Side-chain changes in a minibinder against a Bacillota phosphoesterase

The target was a phosphoesterase from Bacillota.

Target sequence: MRIGITGDTHGSAQAIRRILQQTPPIELWLHTGDYAADANRLHDATGIKTVRVRGNCDLLDDGSKFDEYLEIEGYKIWLTHGHRYIERNVQADLGYWAKQLGQDIVVFGHTHVPMAEYYAETLLVNPGSPSRPRGGSEPCFAVLTLQAGQTPQVEFFKV

Starting minibinder: MRIRYVKPAYDNPALLRHLVRVLVRELEGIQPSQIRRYARAFVRQRVRSGYTLEEALEIARQLRRLARGYPEVRAMAEEAEREARRLIRRRRRR

The predicted pose of the binder on its target:
Amino acid sequence: MRIGITGDTHGSAQAIRRILQQTPPIELWLHTGDYAADANRLHDATGIKTVRVRGNCDLLDDGSKFDEYLEIEGYKIWLTHGHRYIERNVQADLGYWAKQLGQDIVVFGHTHVPMAEYYAETLLVNPGSPSRPRGGSEPCFAVLTLQAGQTPQVEFFKV
Amino acid sequence: MRIRYVKPAYDNPALLRHLVRVLVRELEGIQPSQIRRYARAFVRQRVRSGYTLEEALEIARQLRRLARGYPEVRAMAEEAEREARRLIRRRRRR
């Protein structure tokens, strides 16, 4: 299953249009929040199922949860913006909570910096930001490819 | 497409204590009308996650106990208790 991942879109309709111009075929969108409502543009444009969470800028968005817990192709995926869990160190804090929650993959945002790396046995995935990149990163999004019995693969796409 | 949504454990003590710390930050200085909106959303999100109303009520009660000394979090938890009780009463009339 190919899963499109974006977040920290911050109300940019142009960023969403650029994502849709660059994306390979996907079966699911994950949106990490800021703003959770931007996920509506992905769904409206593609008809593809979209799962979203609230970021730190989405405190009063009552249409979305702060966390989603999914199982896809045998992988336990924790979708979270990350702002509720990151205190001192992104990798260590998310790795700790992923272990506490029994999760294989954390899909998160907040930092606006792309990441695809393991902390212990947990895969940490941040799509970066397509509109407000930080840390010298380029505007981008990610595609996560999952298949049962195979190592997860993450690919970044510039926008 | 086979996506399974998982119900998180509602009684994990470490997670509940962490949530209180998060809520202290998120609700600091929040207006009373926004506390009620937040609390109602809190309950509905638990139900959408597969919790019973009784479980949502118990989560709110635990948060209220753990929030001693944090007025905004305690007020949110109290509003969440009221909302959960209201929904339980409505269900029993049907």

All structures and binding outcomes here were computational estimates, and none was measured.

Round 1 made two binder loop changes, R4→F and P8→Y. R4 had a salt bridge and a backbone hydrogen bond with target E71, and P8 lay against target Y69. The pair was predicted to be deleterious and was dropped. F4 bonded to the backbone of target Y69, binder R2 took over at E71, and Y8 met target L101, suggesting that the loop had slipped out of register.

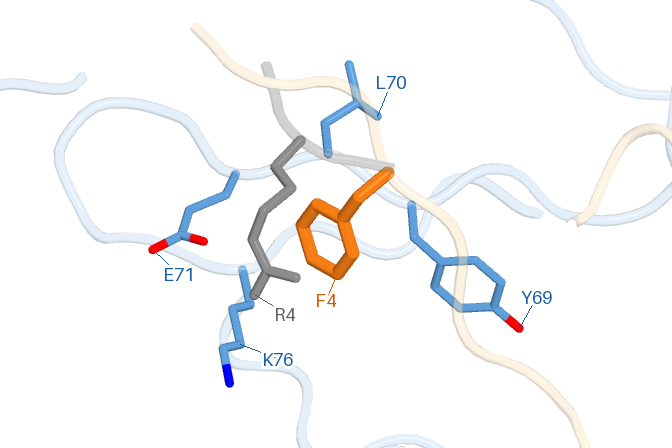
R4→F beside target Y69, L70 and E71, with the old binder laid onto the new pose, the old side chain gray, the new one orange and target residues blue. Here and below, any dashes link polar atoms that lie close in one sampled model; the text counts only contacts that most of the models share.

Round 2 tried N12→Q at a loop position that grazed target Q100. It was predicted to be neutral and was not kept. The longer amide likewise only brushed Q100.

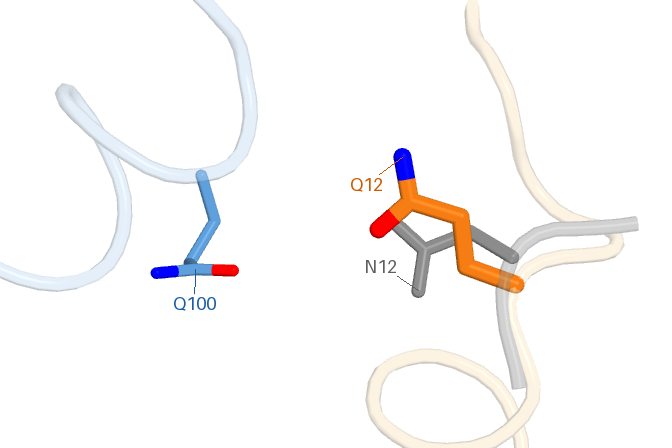
N12→Q beside target Q100.

Round 3 made R48→D in the second helix, where arginine had hydrogen-bonded to the backbone of target D62. This design was far superior by the score and became the parent sequence. D48 rested against target K65, while binder V6 added contacts with target L70 and E71. A short acidic side chain probably suited the nearby lysine better than another positive charge did.

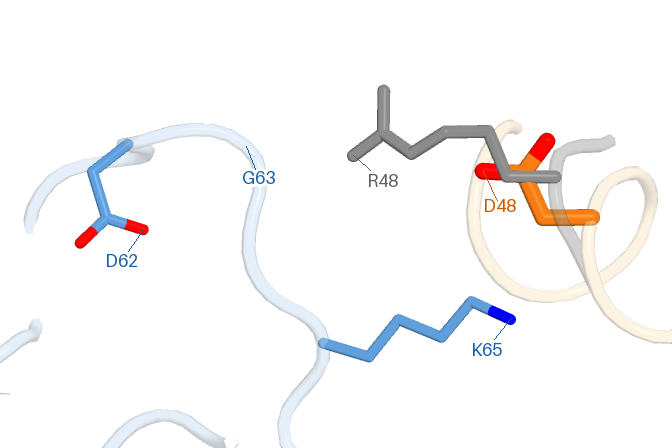
R48→D with target D62, G63 and K65.

Round 4 combined R4→H, at the salt bridge to target E71, with V22→D, where the first helix pressed against target R84. The result was far inferior by the score and was discarded. No reliable bound arrangement emerged. Losing the ion pair or charging a nonpolar contact could each have been responsible.

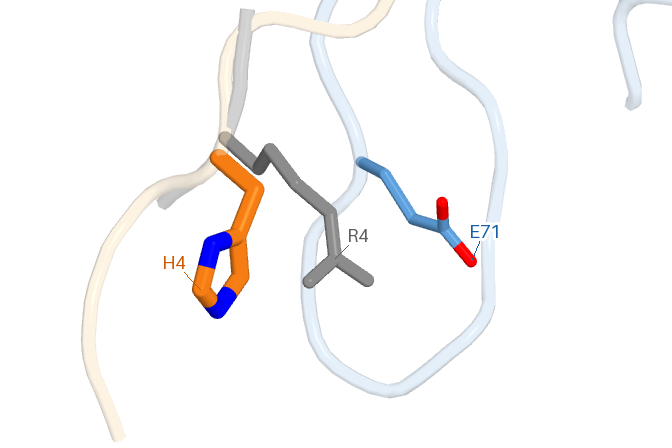
R4→H with target E71.

Round 5 paired I3→V with A14→K. Binder I3 sat among target M1, L28, K49 and I72, while A14 skimmed target W97. The changes were predicted to be neutral and were set aside. V3 kept those contacts and added target L70, so a smaller branched residue seemed sufficient, while K14 made only glancing contacts.

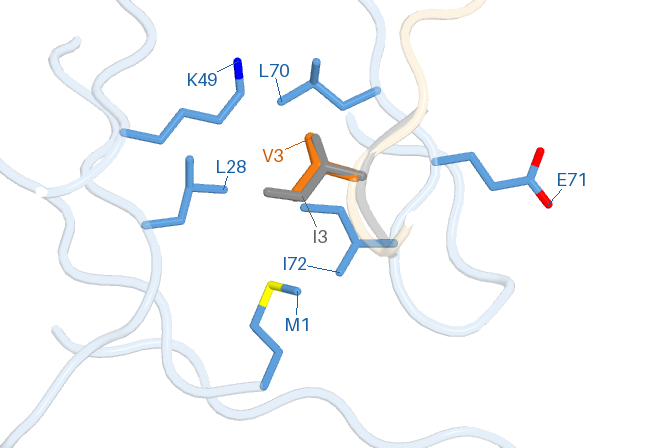
I3→V among target M1, L28, K49, L70 and I72.

Round 6 tried I3→V in the same patch alongside D48→R, which replaced the aspartate lying against target K65. The pair was predicted to be strongly deleterious and was rejected. V3 retained only target M1 and I72, and R48 bonded to the backbone of target G63. Given round 3, the returning arginine was the likelier cause.

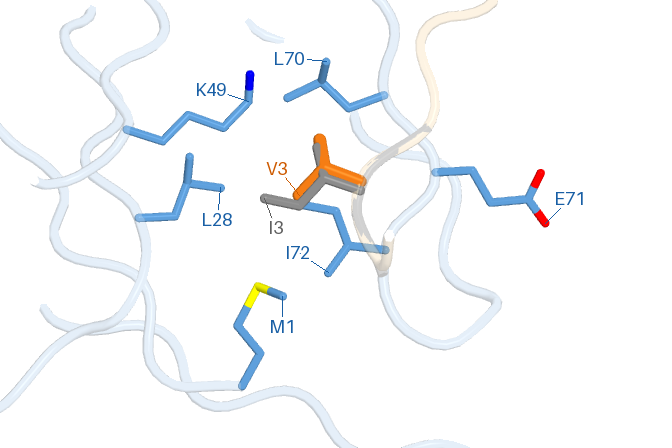
I3→V with target M1, L28, K49 and I72.

Round 7 made V6→I, where valine shared a backbone hydrogen bond with target Y69 and touched Y69, L70 and E71. It was level by the score, so the parent sequence stood. Isoleucine preserved these interactions and reached target K76, apparently to little advantage.

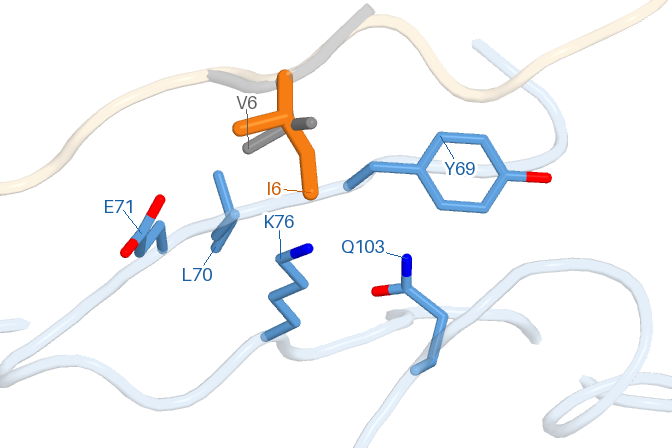
V6→I with target Y69, L70, E71 and K76.

Round 8 introduced L19→V and Y38→E. Both old residues lightly touched target R84, and Y38 also grazed target L59. The design was far inferior by the score and was dropped. Neither replacement held a steady target contact. Such faint contacts hardly explained the loss, which may have reflected poorer packing between the binder's helices.

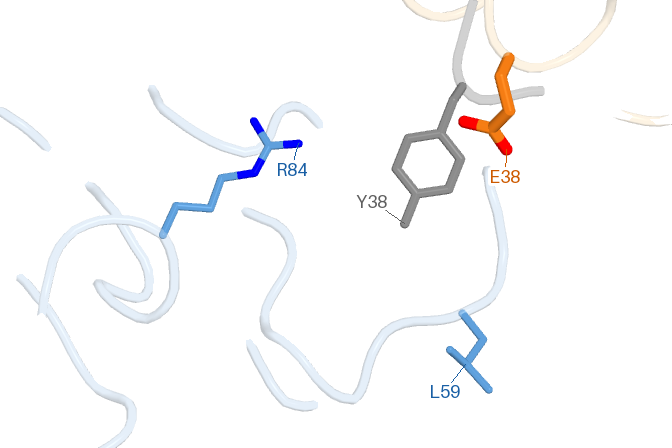
Y38→E with target L59 and R84.

Round 9 tested S49→E at a serine that hydrogen-bonded to target K65. The change was predicted to be strongly deleterious, and serine stayed. E49 lost the bond and only skimmed target K65 and D67. Glutamate was perhaps too long for that geometry, or was repelled by D67.

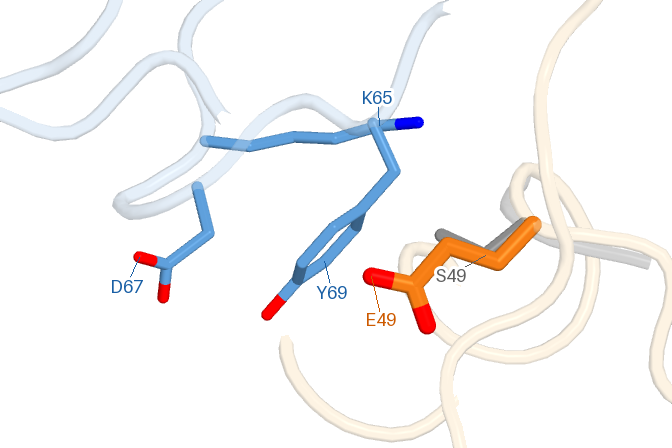
S49→E with target K65, D67 and Y69.

Round 10 joined L15→A and R37→E, at residues that had leaned on target W97 and L60, respectively. The pair was predicted to be neutral and was not adopted. A15 scarcely reached W97, and E37 had no lasting partner. New contacts elsewhere, including binder P8 with target L101, may have compensated.

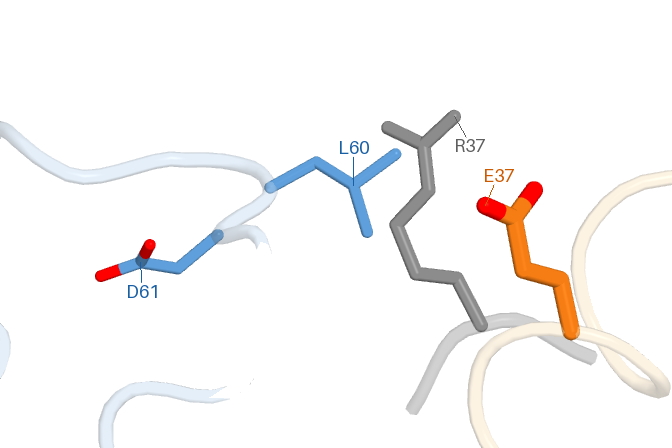
R37→E with target L60 and D61.

Round 11 combined I3→V, in the patch around target L28 and I72, with A9→P, at a loop residue lacking any steady target contact. The pair was predicted to be beneficial and joined D48 in the parent sequence. V3 kept its predecessor's contacts, P9 settled against target Y69 and L101, and binder A14 and L15 gained contacts with target W97 and Y85, respectively. Proline may have stiffened the loop while adding nonpolar surface, though neither change was tested alone.

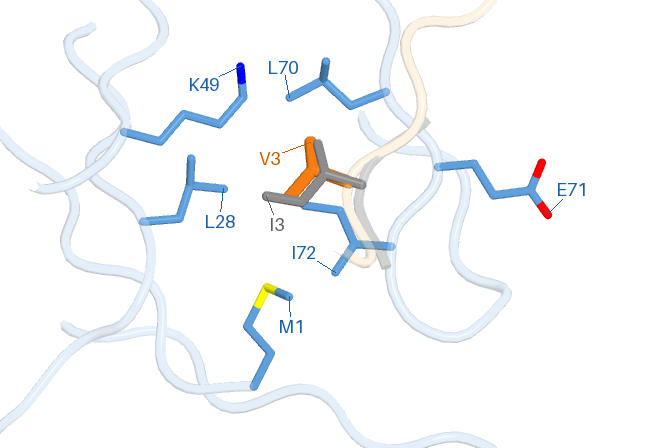
I3→V beside target M1, L28, K49 and I72.

Round 12 made V22→Q at the contact with target R84. It was far inferior by the score and was discarded. The binder could no longer be placed with confidence. Both this glutamine and the aspartate of round 4 were polar, suggesting that the site favored a compact nonpolar group against the arginine.

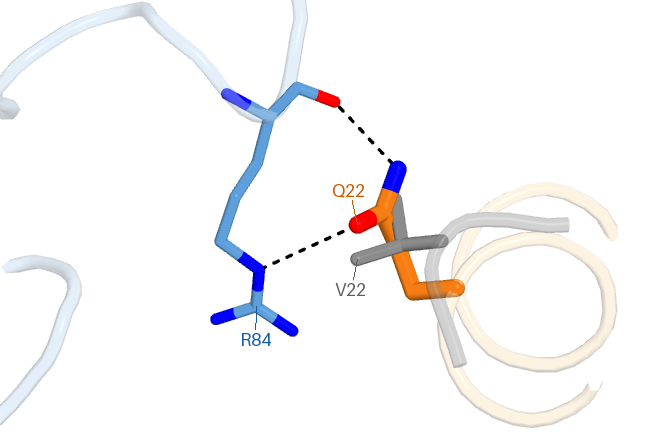
V22→Q with target R84.

Round 13 repeated V6→I on the newer parent sequence, where valine still lay along target Y69, L70 and E71. Again it was predicted to be neutral, and valine remained. Isoleucine made the same contacts, consistent with the similar shapes of these branched residues.

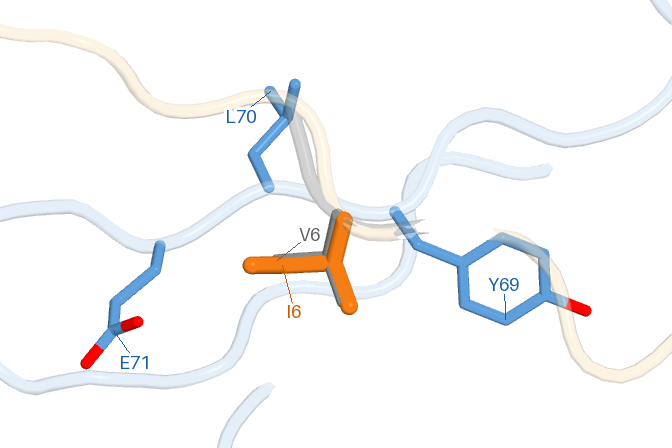
V6→I along target Y69, L70 and E71.

Round 14 coupled N12→Q, at the fringe of target Q100, with Q45→E, where glutamine brushed target S64 and K65. The design was comparable by the score and was not retained. Q12 stayed peripheral, while E45 met K65 and bonded to the backbone of target F66. Contacts lost by binder V6, A14 and L15 possibly offset that gain.

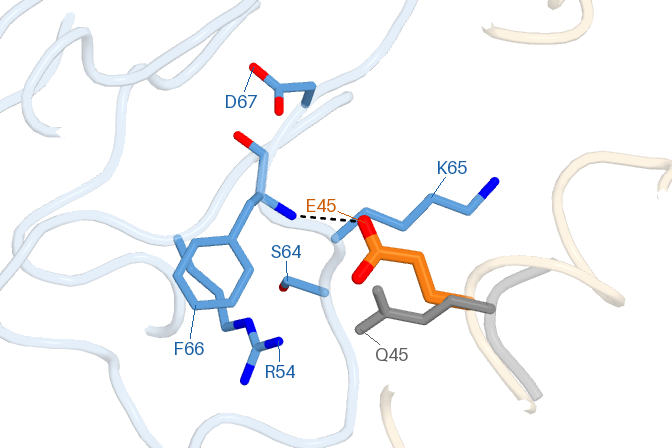
Q45→E with target S64, K65 and F66.

Round 15 tried V6→Y, along target Y69 to E71, and R21→K, at a salt bridge to target E87. The pair was inferior by the score and was dropped. K21 preserved the bridge. Y6 kept its backbone bond but traded target E71 for K76 and Q103, and binder R44 lost its salt bridge to target D61. The bulky ring may have shifted the binder, although the lysine could also have contributed.

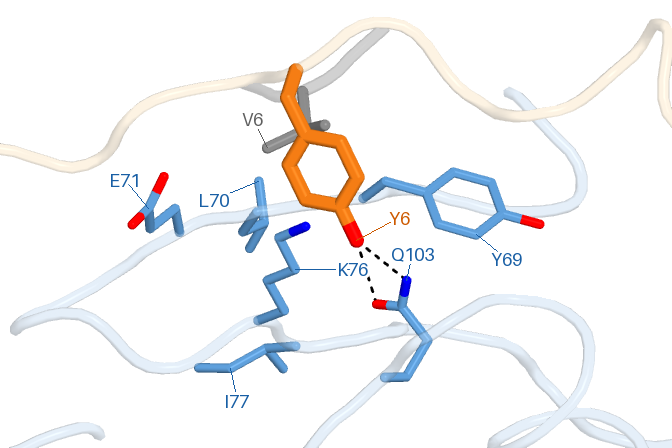
V6→Y with target Y69, L70, E71, K76 and Q103.

Round 16 made A14→R, where alanine rested on target W97. The change was predicted to be neutral and was left out. R14 maintained that contact and hydrogen-bonded to target Q100, a bond perhaps too exposed to water to add much.

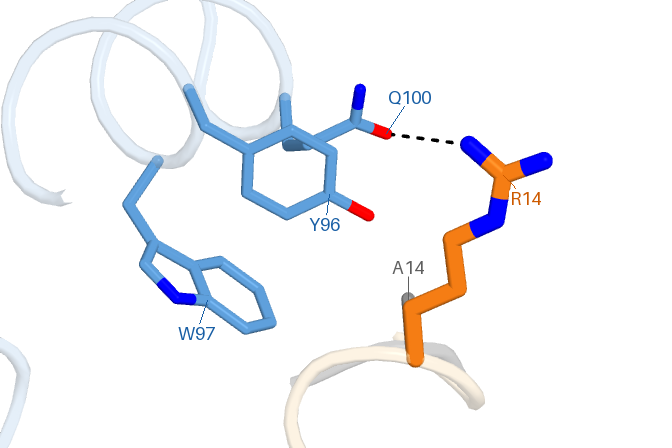
A14→R with target Y96, W97 and Q100.

Round 17 combined A14→S, at the same W97 contact, with L23→P, where leucine just reached target R84. The pair was predicted to be strongly deleterious and was rejected. No dependable complex was obtained. Proline lacks a backbone amide hydrogen and plausibly disrupted the first helix, but its effect was not separated from that of serine.

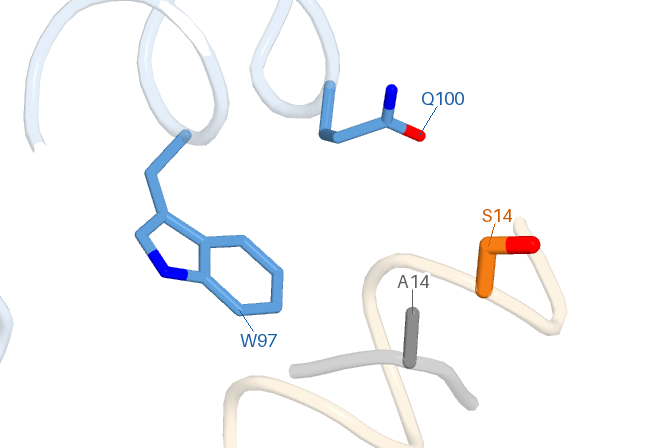
A14→S with target W97 and Q100.

The best design came from round 11. It carried I3→V, A9→P and R48→D, had a confidently predicted interface, and was far superior to the start by the score.

Final sequence: MRVRYVKPPYDNPALLRHLVRVLVRELEGIQPSQIRRYARAFVRQRVDSGYTLEEALEIARQLRRLARGYPEVRAMAEEAEREARRLIRRRRRR

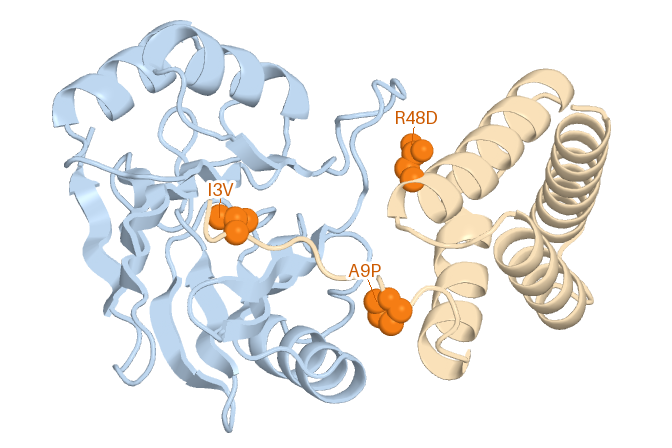
The final complex, with the target pale blue, the binder pale orange and side chains differing from the start as orange spheres.

The predictions favored an extended binder segment whose R4 and V6 paired by backbone with target E71 and Y69. Valine or isoleucine suited binder positions 3 and 6, and P9, introduced with V3, lay against target Y69 and L101. In the first helix, the favored design set L15 and H18 against target Y85 and W97, nonpolar V22 against target R84, and R21 and E26 in salt bridges with target E87 and R84, respectively. Binder positions 12 and 14 tolerated longer polar residues.

Near target K65, the predictions favored a small hydrogen-bonding serine at binder position 49 and aspartate at 48, although D48 was not among the final steady contacts. They disfavored arginine at 48, glutamate at 49 and polar residues at 22. With less certainty, because the changes came in pairs, they also argued against replacing binder R4, placing tyrosine at 6 or 8, altering L19 and Y38 together, and putting proline at 23.